# Antibody designs against a DUF3870 domain-containing protein

The target is a DUF3870 domain-containing protein from Bacillota.

Target sequence: MEKHYPADAIFVTGVAKVSREDVINTLYGTFTLSLVIDRKTGLILHCSANMIMADTIAFLQDILIGKNLLTDMDPMVRELRSRFLALSQKAVIAALKDAQNHYLTVYPKGV

Starting design, an antibody Fv with heavy chain H: and light chain L:, each numbered sequentially: VH: QVQLVESGGGLVKPGGSLRLSCAASGFTFSNYWMTWIRQAPGQGLEWVSYIGRLFYRKYYADSVKGRFTISRDNAKNSLFLQMNSLRVEDTAVYYCARDLFGTTFDVWGQGTTVTVSS VL: DIQMTQSPSSLSASVGDRVTITCRASQSSYYAVNWYQQKPGKAPKLLIYAISSLESGVPSRFSGSGSGTDFTLTISSLQPEDFATYYCQQRDPYYRYTFGQGTRLEIK

Predicted complex (target, then binder):
Amino acid sequence: MEKHYPADAIFVTGVAKVSREDVINTLYGTFTLSLVIDRKTGLILHCSANMIMADTIAFLQDILIGKNLLTDMDPMVRELRSRFLALSQKAVIAALKDAQNHYLTVYPKGV
Amino acid sequence: QVQLVESGGGLVKPGGSLRLSCAASGFTFSNYWMTWIRQAPGQGLEWVSYIGRLFYRKYYADSVKGRFTISRDNAKNSLFLQMNSLRVEDTAVYYCARDLFGTTFDVWGQGTTVTVSS
Amino acid sequence: DIQMTQSPSSLSASVGDRVTITCRASQSSYYAVNWYQQKPGKAPKLLIYAISSLESGVPSRFSGSGSGTDFTLTISSLQPEDFATYYCQQRDPYYRYTFGQGTRLEIK
């Protein structure tokens, strides 16, 4: 990852439980979505997840980077439901909402 | 070190076609979203089209939608703009640019000139 | 579409002056506002991204600020090489990118 982040960028995580049959649950216990956020705007600058496949992470990045964590929840969820047809889809959506809640707990006014 | 070089500009009559190319070097091309931006003589900057890195999501300005097609070849580190049904209003210098964070154009080429006239 | 309106459209200033260029978005900005410099006959160059972050290699006399709909580029002590046109830019939720109309800065 190139070091080009704004100086006030912050790191935010969201977590979600996965099904008992999911390999993620066996390996990690929970699903974790990691976001780098521009604090001034809520813009998602980067994201990653505790997933094995690099292409799966790359596809999530294609959906989430450039969206606003505070104002784009609905379009992100719609895009995930229509384009991310994976067993972990529900976990990704739940973790994304958890990350938003974590951000708002620290910064209640948002930006 | 990081460089974008456009080519393929020229003079063309209205209704004609041109294909622009942009050669990238000095960075991992497939990791970046890429963009075309144009500037008509004496005018400001106008965004034209945008393409995603691996899954080729494409967006177009309303003024070019249906006439222009953006594409890329990651194996050749190349970005393309196929311009069909050209109009006098498409006369401009065309820049390719690297898109950072889906919001920001951090590297620009030097531009290639397209002139549409009869 | 979000409209980006810069003011002034042009200005003249002397070396050493503090210069301020403003950019107003027609709606609140959620996707960071960026500033670009374009010298005659050259491609644009990124100066400021994410409202206030200085691009590598850009002199510290350049700064950006703002929130909501109002954004500012400031040059604290104008130099002869700062003669250029300056553009603000942002993106909307539908991936449509918009530039301001430009501000032409002339050195007296």

Nothing here has been tested at the bench: the structures and the outcomes alike are model-based predictions.

1. The first design makes the substitution L:Tyr30Gly, in CDR-L1. Predicted affinity decreases sharply. In the starting design, L:Tyr30 lies against target Asn68 and Thr71 and makes a backbone hydrogen bond to Asn68. With glycine, the model no longer places the complex reliably. Glycine has no side chain to cover those two residues, which probably accounts for at least part of the loss.

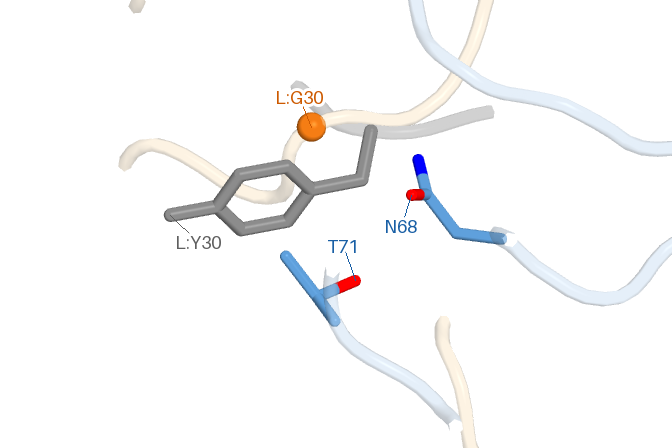
L:Tyr30Gly beside target Asn68 and Thr71, with the old side chain in gray, the new residue in orange and the target in blue. These views use one predicted model apiece and draw its polar contacts as dashes; some don't hold up in repeat predictions, and the text doesn't count them.

2. Next comes H:Phe55Gly, in CDR-H2, again made on the starting design. Predicted affinity decreases by a large margin. H:Phe55 rests its ring on target Phe59 and Asp62, and once it is gone the model finds no dependable way to dock the antibody. The likely reason is the lost aromatic surface, since glycine offers nothing to set against Phe59.

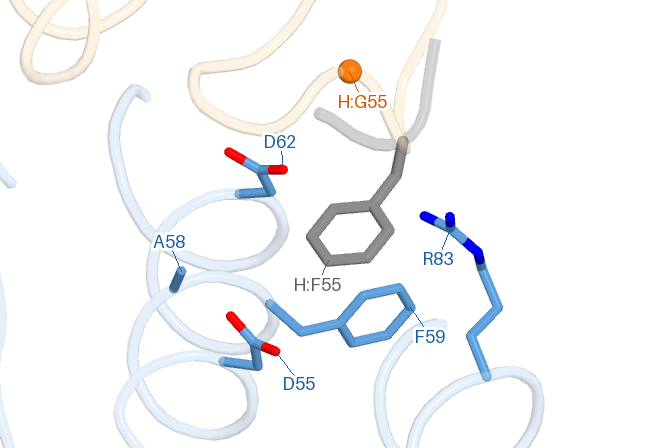
H:Phe55Gly near target Ala58, Phe59 and Asp62.

3. Two positions earlier in the same loop, the substitution is H:Arg53Thr. Predicted affinity decreases greatly, and the starting design remains the working design. The arginine side chain hydrogen-bonds to the backbone of target Ala58 and to the side chain of Gln61. Threonine is polar too, but it is shorter and uncharged, so it probably cannot replace both bonds. The modelled complex loses its well-defined arrangement.

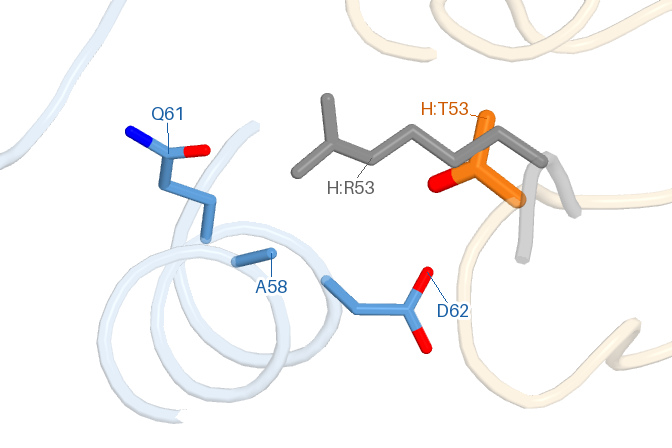
H:Arg53Thr near target Ala58, Gln61 and Asp62, with the variant laid onto the earlier design's pose.

4. H:Arg57His changes another CDR-H2 arginine. The result is a large decrease in predicted affinity. H:Arg57 forms a salt bridge with target Glu79 but also sits close to Arg83, which carries the same positive charge. Histidine is mostly neutral at physiological pH, so it would weaken the attraction and the repulsion together. The prediction for the histidine variant gives no trustworthy interface, and the contacts do not settle why.

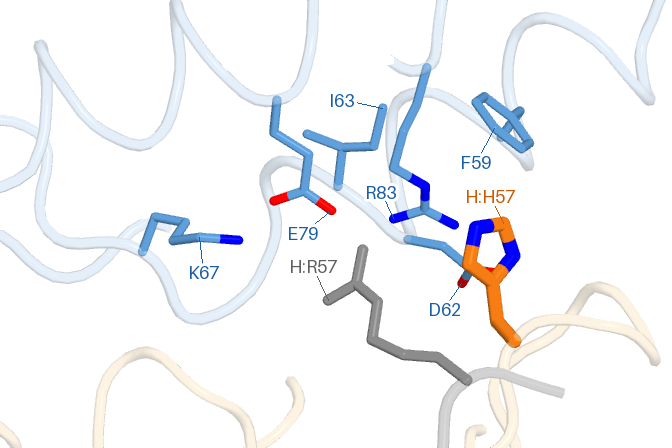
H:Arg57His near target Asp62, Glu79 and Arg83.

5. In CDR-H3, the substitution is H:Phe101Val. Predicted affinity decreases steeply. H:Phe101 sits against target Tyr5 and Leu45, an aromatic and an aliphatic neighbor. Valine is still hydrophobic, but it is smaller and has no ring, so it probably fills this greasy spot less well. No stable binding arrangement emerges from the model.

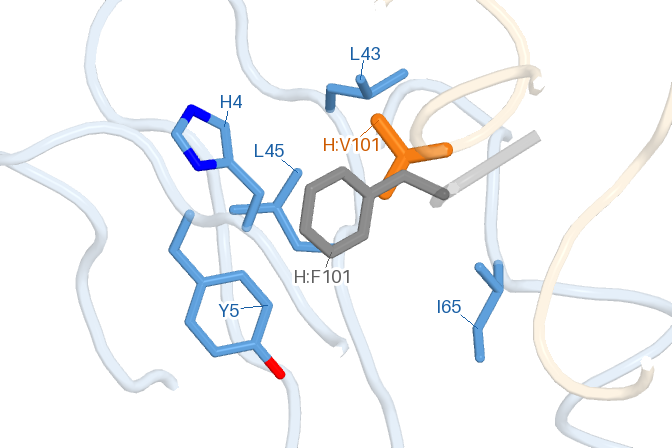
H:Phe101Val near target Tyr5, Leu43 and Leu45.

6. H:Phe101Leu tries a larger aliphatic side chain at the same position. Here too, predicted affinity decreases by a wide margin. The phenylalanine being replaced has the same partners, target Tyr5 and Leu45, and the leucine version is again left without a reliable pose. Leucine restores some of the bulk that valine lacks, yet not the flat ring, which suggests that the aromatic character itself matters here.

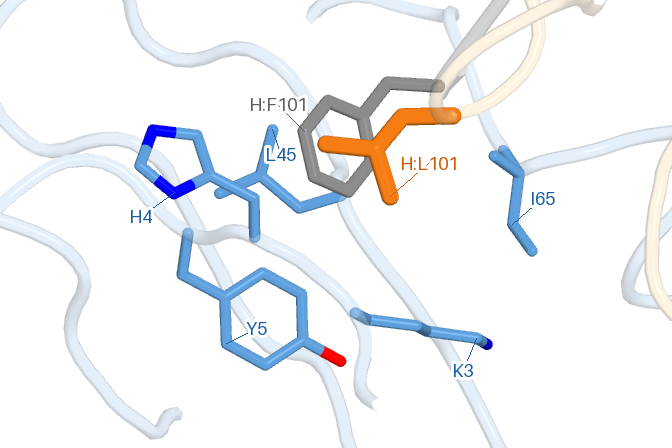
H:Phe101Leu near target Tyr5, Leu45 and Ile65.

7. The substitution H:Arg53Trp returns to CDR-H2 with a large aromatic residue. Predicted affinity decreases drastically. Tryptophan has plenty of size but no positive charge, and it is unlikely to reproduce the arginine's hydrogen bonds to the backbone of target Ala58 and to Gln61. The model cannot settle the complex. Taken with the threonine variant, this suggests that arginine's charge and hydrogen-bonding ability count for more than bulk.

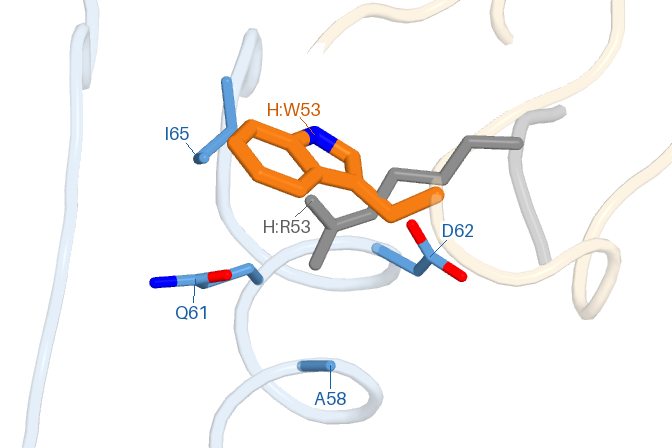
H:Arg53Trp near target Ala58, Gln61 and Asp62.

8. H:Trp33Ser is a change in CDR-H1. Predicted affinity decreases heavily, so the starting design is still the one to build on. H:Trp33 hydrogen-bonds to target Asp62 and lies against Ile65. Serine could in principle hydrogen-bond to an acid, but it is far too small to cover Ile65 as the tryptophan does. That missing aromatic surface is a reasonable explanation for the modelled interface losing definition.

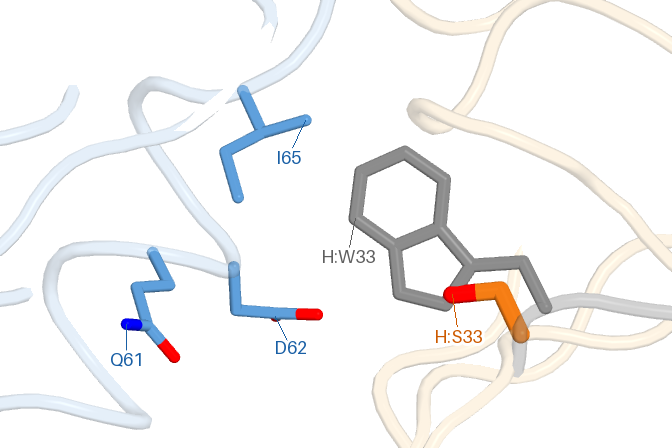
H:Trp33Ser near target Gln61, Asp62 and Ile65.

9. Near the end of CDR-H3, the substitution is H:Asp106Pro. Predicted affinity decreases strongly, although H:Asp106 has no consistent contact with the target. Direct contacts therefore cannot explain why the predicted complex becomes unreliable. The change removes a negative charge, which may help to hold the antibody's own loop in shape, but that is only a possibility.

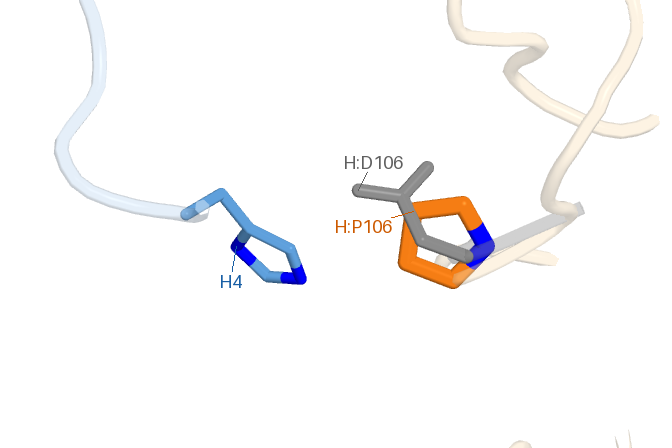
H:Asp106Pro near target His4, with the variant laid onto the earlier design's pose.

10. H:Arg57Asn revisits the arginine beside target Glu79 and Arg83. Predicted affinity increases, and this becomes the working design. The salt bridge with Glu79 is gone, and the asparagine instead lies against Arg83. Elsewhere, H:Arg53 gains a salt bridge with Asp62, H:Phe55 reaches Ala58 and H:Thr103 touches Gly66, while L:Tyr30 and L:Tyr31 give up contacts with Lys67 and Asn68. Asparagine is neutral and more compact than histidine, so it may simply fit better beside Arg83.

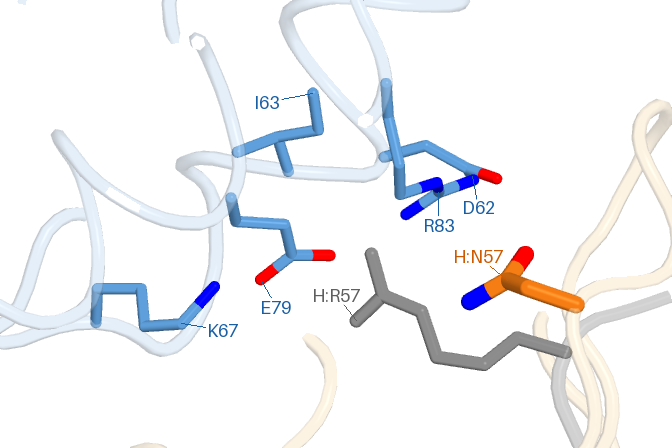
H:Arg57Asn near target Asp62, Glu79 and Arg83.

11. On this new working design, the next substitution is H:Gly52Ile, in CDR-H2. Predicted affinity decreases sharply. H:Gly52 only grazes target Asp62, so there is little direct contact to lose. Isoleucine, however, puts a bulky, branched hydrophobic side chain next to an acidic residue where there was none before. Crowding is a plausible reason that the model can no longer position the antibody consistently.

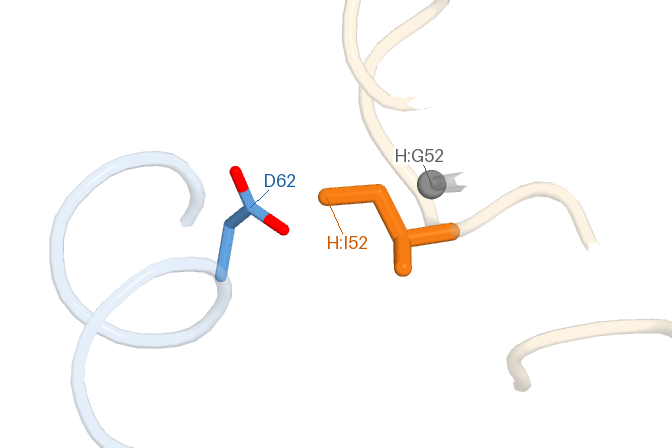
H:Gly52Ile near target Asp62.

12. L:Tyr95Arg is a change in CDR-L3. Predicted affinity decreases by a large amount. In the working design, L:Tyr95 both hydrogen-bonds to and lies against target Lys67 and Glu79. Arginine could attract Glu79, but it would repel Lys67 and it lacks the aromatic ring. The predicted binding arrangement falls apart, perhaps because tyrosine can serve both neighbors without carrying a charge.

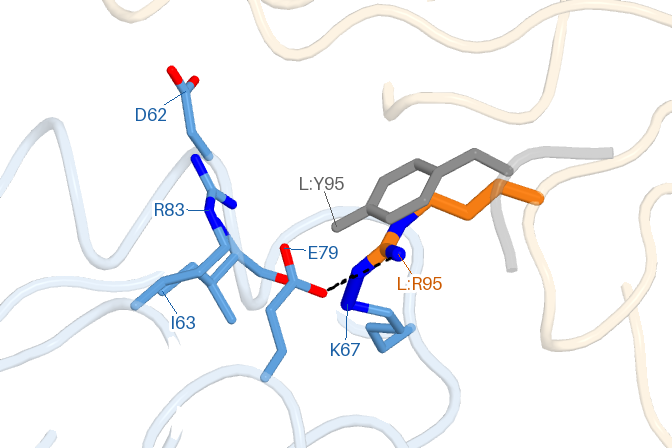
L:Tyr95Arg near target Lys67, Glu79 and Arg83.

13. H:Phe55Pro puts proline at a position already tried as glycine. Predicted affinity decreases severely. In the working design, the phenylalanine covers target Ala58 and Phe59, whereas the proline has no lasting contact with the target. H:Trp33, H:Arg53 and H:Leu54 pick up contacts with Asp62 or Ala58, but H:Asn57 leaves Arg83. These gains evidently do not compensate in the prediction, which is consistent with a need for the aromatic ring.

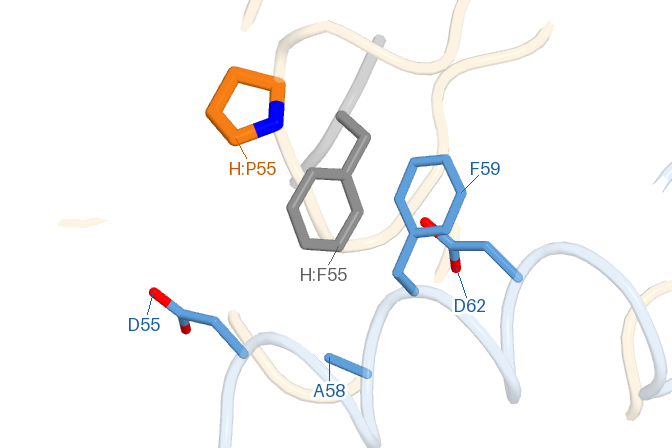
H:Phe55Pro near target Ala58, Phe59 and Asp62.

14. In CDR-L2, the substitution is L:Ile51Met. Predicted affinity decreases markedly, by a large step. Yet methionine keeps the contact with target Thr41 that isoleucine had. H:Asn57 even gains a hydrogen bond to Arg83, and L:Tyr95 gains one to the backbone of Asp62, while L:Ser52 loses its contact with Lys40. These changes do not explain so large a drop, and the cause stays open.

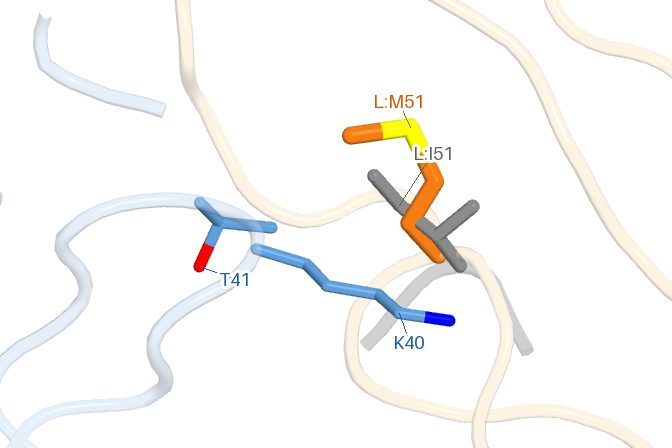
L:Ile51Met near target Lys40 and Thr41.

15. L:Val33Ser, in CDR-L1, swaps a hydrophobic side chain for a small polar one. Predicted affinity decreases substantially, and the working design stands. Neither residue has a stable contact with the target. Around them, H:Trp33 gains contact with Asp62 and L:Ile51 with Lys40, while L:Ser52 and L:Ser53 lose theirs with Lys40. This mixed picture gives no clear reason; weaker hydrophobic packing inside the antibody is one possibility.

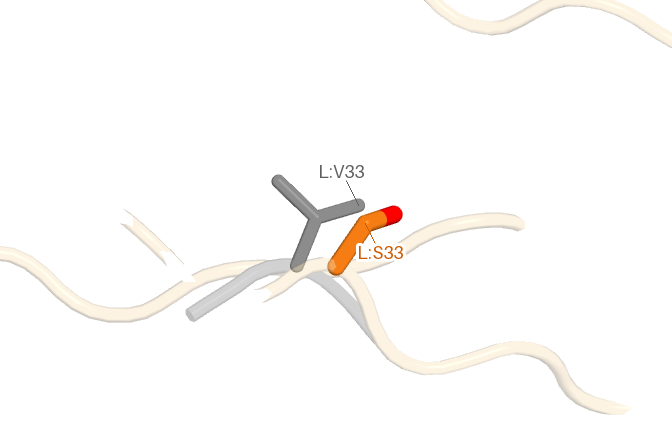
L:Val33Ser, with no target residue close enough to be drawn.

16. L:Tyr95Asp brings a negative charge to the CDR-L3 position previously tried as arginine. Predicted affinity decreases profoundly. Aspartate might attract target Lys67, but it would repel Glu79, and it is much smaller than tyrosine. As with arginine, the modelled complex has no dependable pose. Both charged variants give up the ring that touches Lys67 and Glu79, so its loss is the simplest shared explanation.

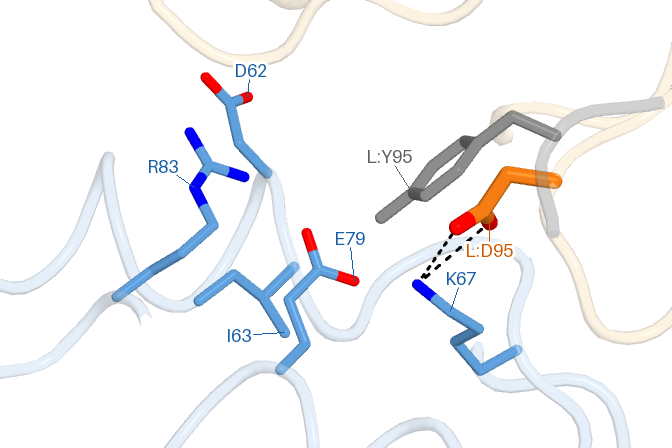
L:Tyr95Asp near target Lys67, Glu79 and Arg83.

17. H:Trp33Phe returns to CDR-H1 with a smaller aromatic residue. Predicted affinity increases, and the substitution is carried forward. The tryptophan's hydrogen bond to target Asp62 is lost, but phenylalanine rests against both Asp62 and Ile65. H:Arg53 gains contacts with Gln61 and Asp62, and H:Asn57 now hydrogen-bonds to Arg83. An aromatic ring seems to suit this spot, and the smaller one may let its neighbors settle more closely.

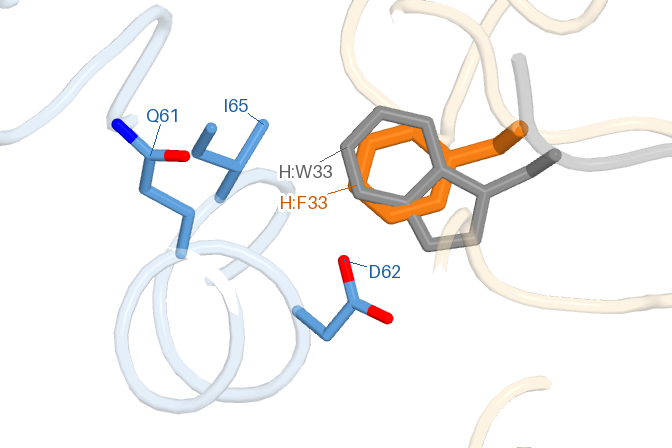
H:Trp33Phe near target Gln61, Asp62 and Ile65.

18. The last substitution is H:Asp106Tyr, in CDR-H3. Predicted affinity decreases enormously. In the working design, H:Asp106 comes only marginally close to target Lys3, so little direct contact is at stake. Tyrosine is larger and lacks the negative charge, and the model fails to hold the complex together. Proline lacks that charge too, so the acid may matter here, though the contacts do not show how.

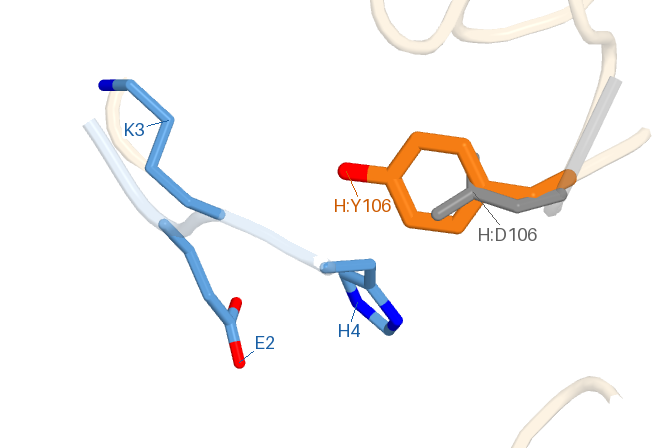
H:Asp106Tyr near target Glu2, Lys3 and His4.

The best design overall carries H:Arg57Asn and H:Trp33Phe, and its predicted affinity is far higher than that of the starting design.

Final design: VH: QVQLVESGGGLVKPGGSLRLSCAASGFTFSNYFMTWIRQAPGQGLEWVSYIGRLFYNKYYADSVKGRFTISRDNAKNSLFLQMNSLRVEDTAVYYCARDLFGTTFDVWGQGTTVTVSS VL: DIQMTQSPSSLSASVGDRVTITCRASQSSYYAVNWYQQKPGKAPKLLIYAISSLESGVPSRFSGSGSGTDFTLTISSLQPEDFATYYCQQRDPYYRYTFGQGTRLEIK

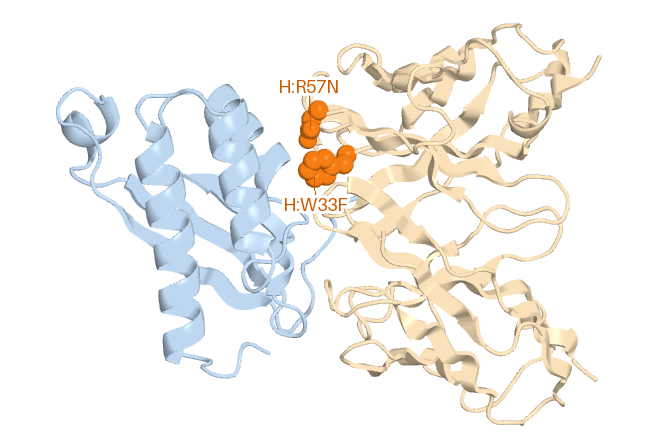
The whole final complex, with the target in pale blue, the antibody in pale orange, and the side chains at H:33 and H:57 as orange spheres.

## What this target wants from a binder

The predictions favor aromatic side chains at several points. H:33 does best with phenylalanine against target Asp62 and Ile65, and serine is a poor substitute. H:55 favors phenylalanine near Ala58 and Phe59 over glycine or proline. H:101 favors phenylalanine against Tyr5 and Leu45, where aliphatic residues fall short. L:95 favors tyrosine between Lys67 and Glu79, and a charge of either sign is best avoided.

Polar chemistry matters most at H:53, where arginine bonds to Ala58, Gln61 and Asp62 in the final model; neither threonine nor tryptophan stands in for it. At H:57, beside Arg83, small, neutral asparagine is favored over both arginine and histidine.

Some positions matter without an obvious contact. The predictions favor keeping glycine at H:52, aspartate at H:106, valine at L:33 and isoleucine at L:51, though the reasons remain uncertain. L:Tyr30 was tested only as glycine, and only in the starting design, so its role in the final one is less clear.